The target is glutathione peroxidase.

Target sequence: MSENETNDAAAAADTPPDHLSVNPRSPAFNAEALQRGVGIRFKGRQRTDIEEYSVSEGWVRVQAGKTVDRKGQPLTLKLKGKVEAWYEDLGDNPPVAKKG

Starting nanobody (each chain is numbered sequentially): EVQLVESGGGLVQPGGSLRLSCAASGFPFSWYAMSWVRQAPGKGLEWVATISDDGSETDYVDSVKGRFTISRDNAKKSLYLQMNSLRAEDTAVYYCAKIPSGFNSSDSRGQGTLVTVSS

In silico complex, binder last:
């Protein structure tokens, strides 16, 4: 009887972090993960404008076009939906971080 | 390592047809939208066409609409561009390109295949 099913989950540990941001000031910034390249699907589709995600919480953060806040930083939007993430240096069949 | 290898270019008369192919390897091809871009002599890169990861959506630059058809075969990890009614202004090196998806996702394109449309 496999109580925790940890064997396959531990072997699938070569997936991106649950929470990741390109913003160096974010607590979710992770330079090592970013250097490997991280592919992302949101609601089953690619986006090219994602700056931050959480797989477990199911959201991404994207730029709001060219709009900036009062400090001149780009405004961002948080969009809810299913997130899948993988490292791009693992060839054709990378393990995928996803909820369920 | 992402590899994209274009083929099918050549010399063709105006009004003729060519079919370009792109063989992909080193990444999960069916998870990525793909595009064709081209570079005419002495010009910058021009986007030609895009196809979604599952092939259900396509888009084209206006100058090729009705003449070119982008398609893909995910089982064969291949991308295609059928080019009909070719014109001299279609002369270019054509590149297959993986559309980046996510963080530090690399832009990748192949070596290109030359299409020359000349009488």
């Amino acid at each position: 009887m496999s109580e925790n099913e940890t064997n396959d989950a531990a072997a699938a540990a070569d997936t991106p972090p649950d929470h990741l941001s390109v913003n160096p000031r974010s607590p979710a910034f992770n330079a090592e993960a970013l250097q490997r390249g991280v592919g992302i699907r949101f609601k089953g589709r690619q986006r090219t404008d994602i700056e931050e995600y959480s797989v477990s919480e199911g959201w991404v953060r994207v730029q709001a076009g060219k709009t900036v806040d009062r400090k001149g930083q780009p405004l961002t939007l948080k969009l809810k939906g299913k997130v899948e993430a993988w490292y791009e240096d693992l060839g054709d069949n990378p393990p995928v971080a996803k909820k369920g | 390592e992402v590899q994209l290898v274009e083929s099918g270019g050549g010399l063709v008369q105006p009004g003729g047809s060519l079919r370009l192919s792109c063989a992909a390897s080193g990444f999960p091809f069916s998870w990525y939208a793909m595009s064709w871009v081209r570079q005419a002599p002495g010009k910058g890169l021009e986007w030609v066409a895009t196809i979604s990861d599952d092939g259900s959506e396509t888009d084209y630059v206006d100058s090729v609409k009705g003449r070119f058809t982008i398609s893909r075969d995910n089982a064969k990890k291949s991308l295609y561009l059928q080019m009909n009614s070719l014109r001299a202004e279609d002369t270019a090196v054509y590149y297959c390109a993986k559309i980046p998806s996510g963080f530090n996702s690399s832009d990748s394109r192949g070596q290109g295949t030359l299409v020359t449309v000349s009488s």

All structures and binding effects described here come from computation, not measurement.

## Variant 1: P100S

P100, in the binder's CDR3, only grazes target Q46 and T48. Serine is predicted to be tolerated, with no gain, so the starting sequence remains the working design. S100 grazes the same pair, suggesting that the proline ring is dispensable.

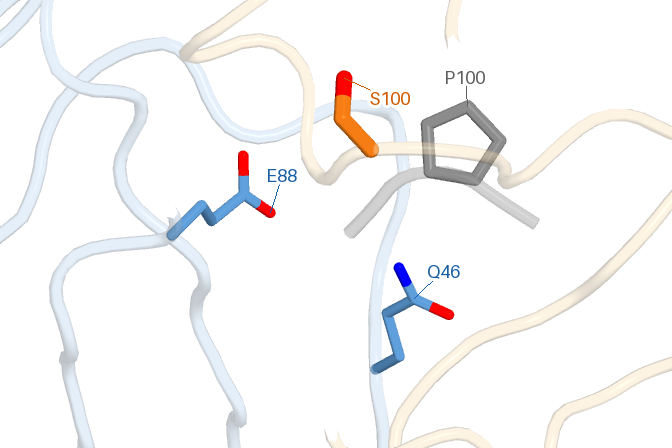
P100S near target Q46 and E88, with the old side chain gray, the new one orange and target residues blue. Here and below, any dashes link polar atoms that lie close in one sampled model; a bond that most other predictions lack is treated as absent in the text.

## Variant 2: A33L and E57D

In CDR1, A33 hydrogen-bonds through its backbone to target Q46, while E57 in CDR2 has no steady contact. Predicted affinity is essentially unchanged, and neither substitution is kept. L33 retains the bond and packs against Q46, and binder S101 gains contact with target G39, without evident benefit.

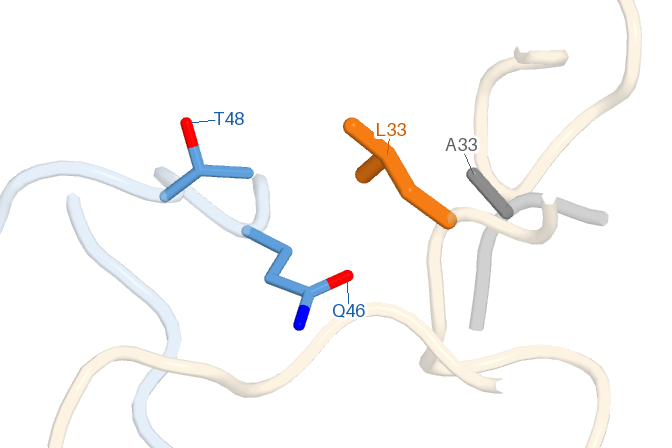
A33L beside target Q46 and T48.

## Variant 3: S101F and F103S

Binder S101 hydrogen-bonds to the backbone of target I40, and binder F103 lies in a largely hydrophobic target patch including L20, V22, L34, V38, I40, I50 and Y53. Swapping them is computed to be strongly unfavorable. No reliable binding mode emerges, plausibly because both a polar anchor and a buried ring are lost.

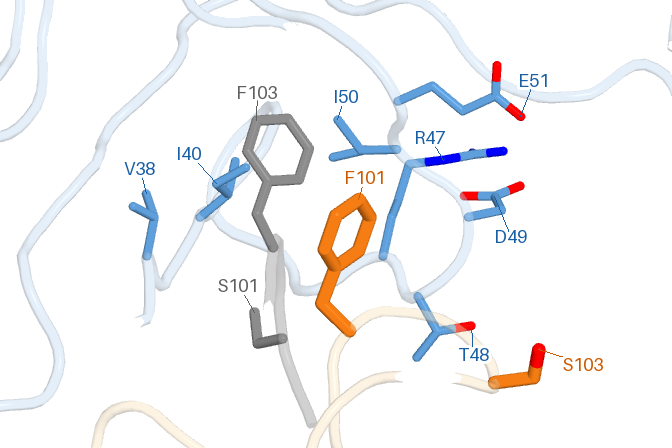
S101F and F103S overlaid on the earlier pose, near target V38, I40 and I50.

## Variant 4: P100N

Asparagine replaces the proline that skims target Q46 and T48. The substitution is computed to be neutral and is not adopted. N100 also brushes target E88, but all three contacts seem too light to matter.

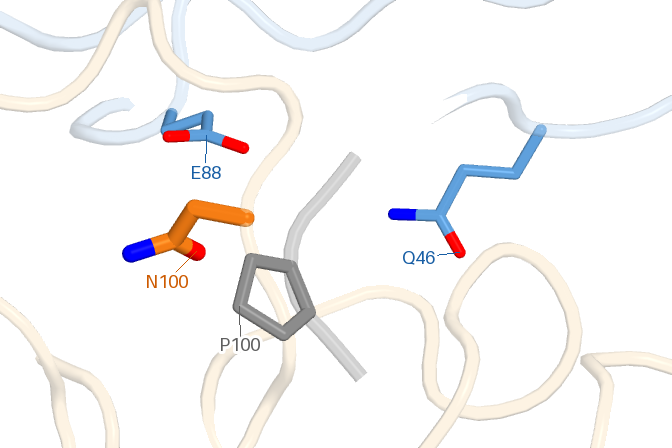
P100N near target Q46 and E88.

## Variant 5: F27L and Y32Q

In CDR1, the F27 backbone bonds to target D92, while Y32 rests against target W86 and hydrogen-bonds to W86 and E88. Predicted affinity is far lower, and the complex cannot be modelled confidently. Removing two rings may cost both packing and loop support, though their shares cannot be separated.

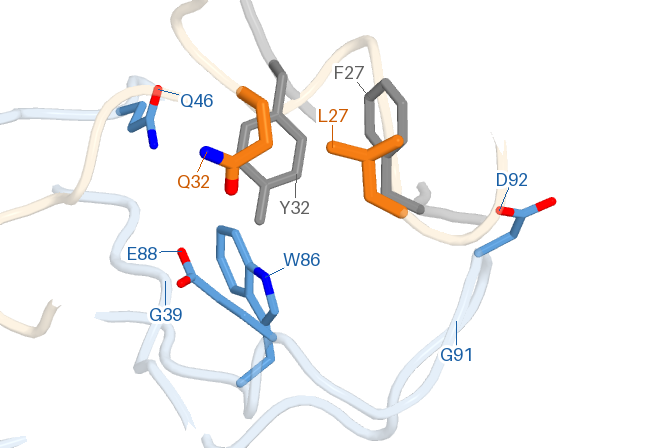
Y32Q and F27L with target W86, E88 and D92.

## Variant 6: P28R and S101M

Binder P28 sits against target D92 and P94, and binder S101 contacts target I40 and Q46. Replacing both is predicted to be severely damaging, leaving the binder's placement uncertain. Methionine lacks serine's hydroxyl and arginine lacks proline's rigidity, so either could be responsible.

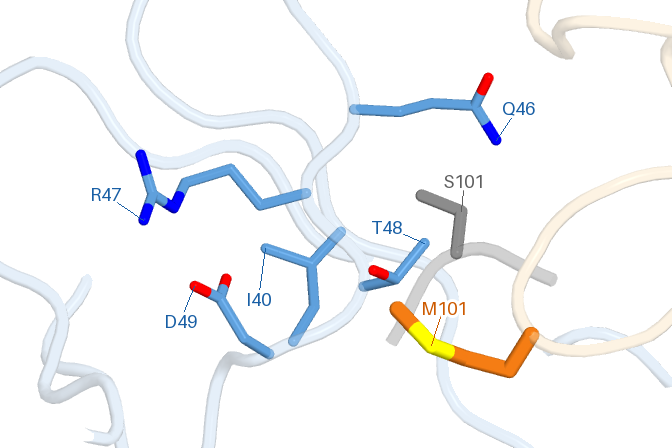
S101M overlaid on the earlier pose, near target I40 and Q46 to D49.

## Variant 7: I99L and S105K

In CDR3, the I99 backbone bonds to target Q46, and S105 hydrogen-bonds to target E88. This pair is computed to be highly unfavorable and yields no dependable structure. Lysine might seem suited to E88, but binder K98 already pairs with that carboxylate, and a second long cation may crowd it.

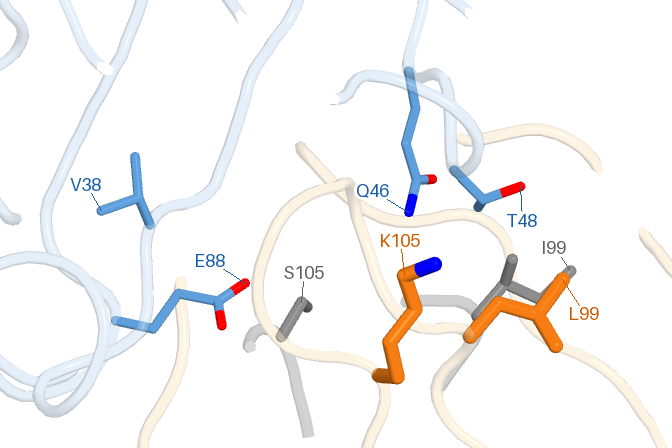
I99L and S105K with target V38, Q46, T48 and E88.

## Variant 8: G102F

G102 in CDR3 makes only glancing contact with target V38, I40 and R47. With phenylalanine, predicted affinity is much higher, and this becomes the working design.

F102 packs against target L20, V22, L34, V38, I40, I50, E51 and Y53, taking over the first three from binder F103. Binder I99 gains packing against target T48, and binder S101 gains contacts with target I40 and the R47 backbone. The likely reason for the gain is that a ring at 102 covers the nonpolar patch well while settling its neighbors against the target.

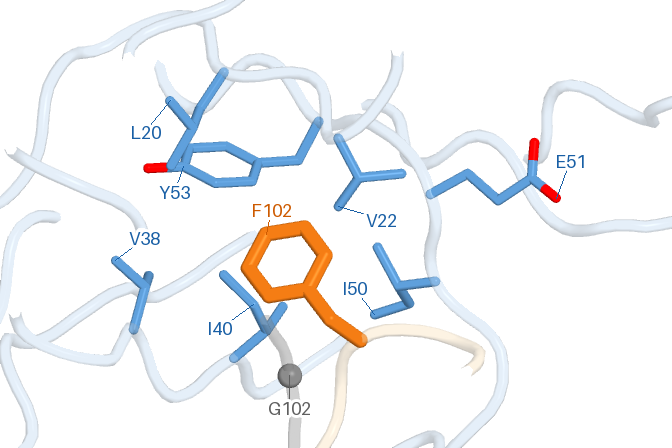
G102F among target L20, V22, V38, I40, I50 and Y53.

## Variant 9: F27K and A33L

Binder F27 and A33 bond through their backbones to target D92 and Q46, respectively. The substitutions are predicted to be very damaging, and no convincing complex forms. Since A33L was tolerated earlier, suspicion falls on F27K, which removes a ring that may brace CDR1.

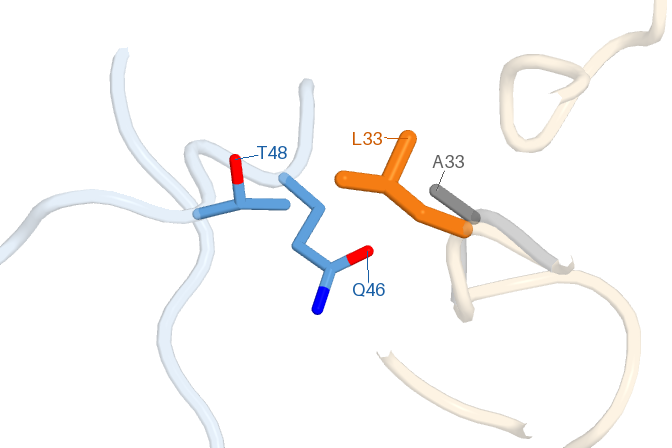
A33L overlaid on the earlier pose, beside target Q46 and T48.

## Variant 10: S52N and P100S

S52 in CDR2 brushes target R45, and binder P100 brushes target Q46, R47 and T48. Together the substitutions are predicted to be advantageous, and both join the working design.

The contacts do not explain why. Both new residues remain peripheral, while the binder loses hydrogen bonds to the backbones of target Q46 and R47, and packing against target L20. P100S alone was neutral before F102 arrived, so either substitution could matter here.

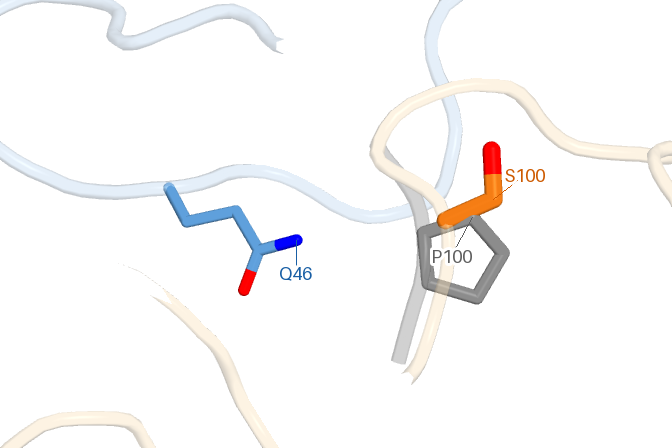
P100S beside target Q46.

## Variant 11: S56T and S101F

S56 in CDR2 grazes target R45. Binder S101 now hydrogen-bonds to target Q46 and the backbones of I40, D49 and I50. Predicted affinity is sharply lower with this pair. T56 has no steady contact, and F101 merely rests against target I50. Losing the serine's network is the probable cause, consistent with both earlier variants that replaced it.

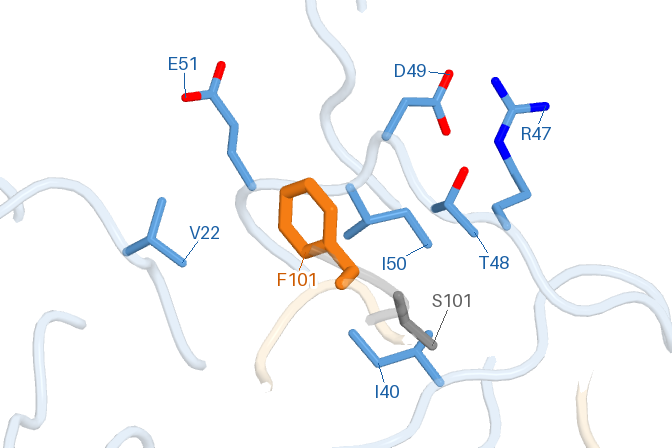
S101F near target I40, D49 and I50.

## Variant 12: W31Q

W31 in CDR1 lies against target W86, P94 and V96. Glutamine here is computed to be strongly unfavorable. Q31 still touches W86 and hydrogen-bonds to target R41, but loses P94 and V96. An added polar bond apparently cannot replace the indole's broad nonpolar surface.

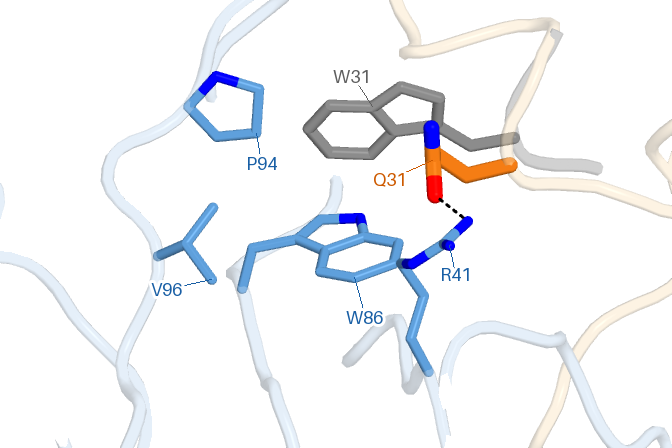
W31Q with target R41, W86, P94 and V96.

## Variant 13: D53E and F103Q

D53 in CDR2 forms a salt bridge with target R45. Binder F103 now packs against target D49 and Q63 and pairs backbones with target I50. The variant has lower predicted affinity. Those contacts nevertheless persist, and E53 and Q103 add hydrogen bonds to target Q46 and Q63, respectively. The contacts leave the loss unexplained, though two flexible polar side chains may be costly to immobilize and desolvate.

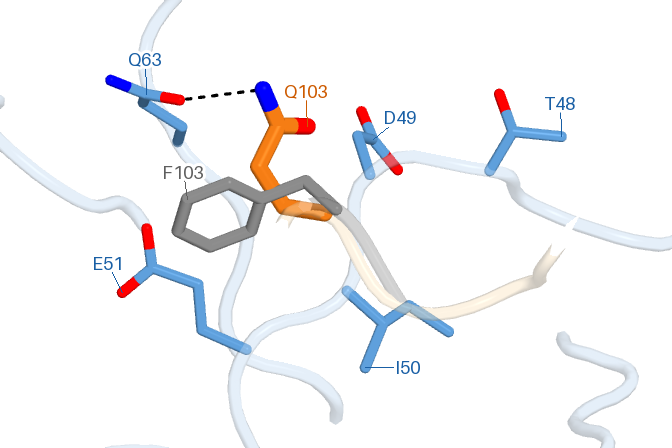
F103Q near target D49, I50 and Q63.

## Variant 14: F27Y and S100E

The binder's F27 backbone bonds to target D92, and its S100 skims target Q46 to T48. The combination is predicted to be damaging. Y27 keeps its bond, but E100 puts a negative charge near target E88, and binder S101 trades its bonds to target I40 and Q46 for one to V38. Repulsion that shifts CDR3 is a plausible cause.

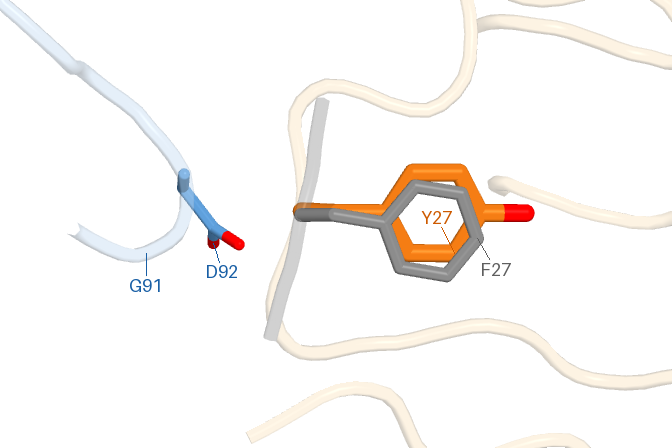
F27Y beside target G91 and D92.

## Variant 15: A33N and I99L

Binder A33 and I99 both bond through their backbones to target Q46, and I99 also leans on target T48. The pair is computed to be favorable and enters the working design. These contacts survive, and N33 adds packing against Q46. Leucine at 33 did likewise without benefit, so that packing alone is an incomplete explanation, and neither substitution can be credited separately. The result also points to S105K as the problem in variant 7.

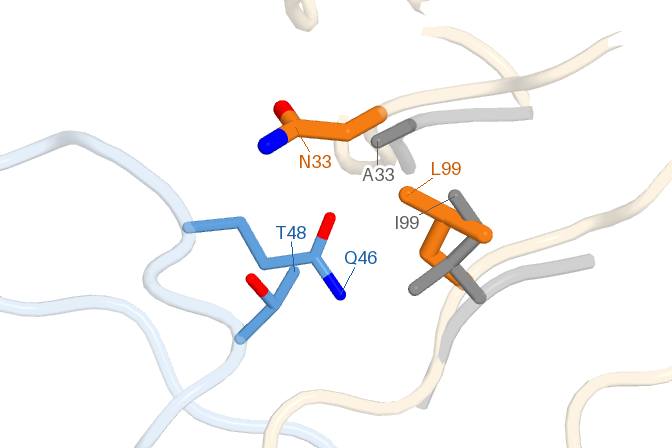
I99L and A33N with target Q46 and T48.

## Variant 16: Y32W

Binder Y32 both packs against and hydrogen-bonds to target W86 and E88. Predicted affinity is lower with tryptophan, so tyrosine stays. W32 extends its packing to target G39 and Q46 but loses both hydrogen bonds, and binder F102 loses contact with target Y53. Tyrosine's hydroxyl seems worth more here than a larger ring.

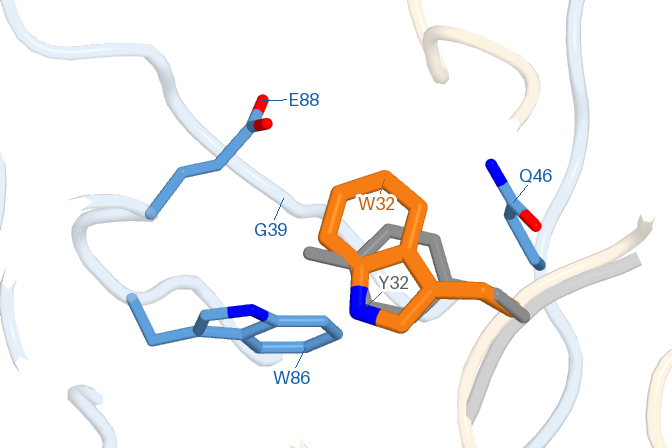
Y32W among target G39, Q46, W86 and E88.

## The final design and the target's preferences

The best design carries A33N, S52N, I99L, P100S and G102F. Its interface is confidently modelled, and its predicted affinity is far higher than the starting nanobody's.

Final sequence: EVQLVESGGGLVQPGGSLRLSCAASGFPFSWYNMSWVRQAPGKGLEWVATINDDGSETDYVDSVKGRFTISRDNAKKSLYLQMNSLRAEDTAVYYCAKLSSFFNSSDSRGQGTLVTVSS

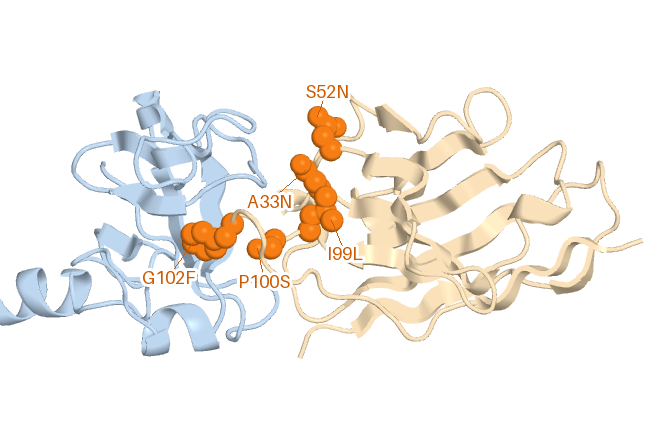
The final complex, with the target pale blue, the binder pale orange and substituted side chains as orange spheres.

Above all, the predictions favor phenylalanine at binder position 102, covering target V22, L34, V38, I40, I50 and Y53. Beside it they favor a small, hydrogen-bonding serine at 101 and probably phenylalanine at 103. In CDR1, they favor W31 for nonpolar packing and Y32 for hydrogen bonds around target W86 and E88, with F27 and P28 retained on less direct evidence. Binder N33 and L99 are favored as a pair around target Q46, as are binder N52 and S100 at the periphery. Salt bridges link binder D53 and D54 to target R45, binder K77 to target D92, and binder K98 to target E88, though none is tested alone.

The predictions argue against bulk at binder position 101, negative charge at 100, lysine at 105 and removal of the CDR1 rings, although most of that evidence comes from paired substitutions. They also discourage trading an established aromatic contact for an extra hydrogen bond.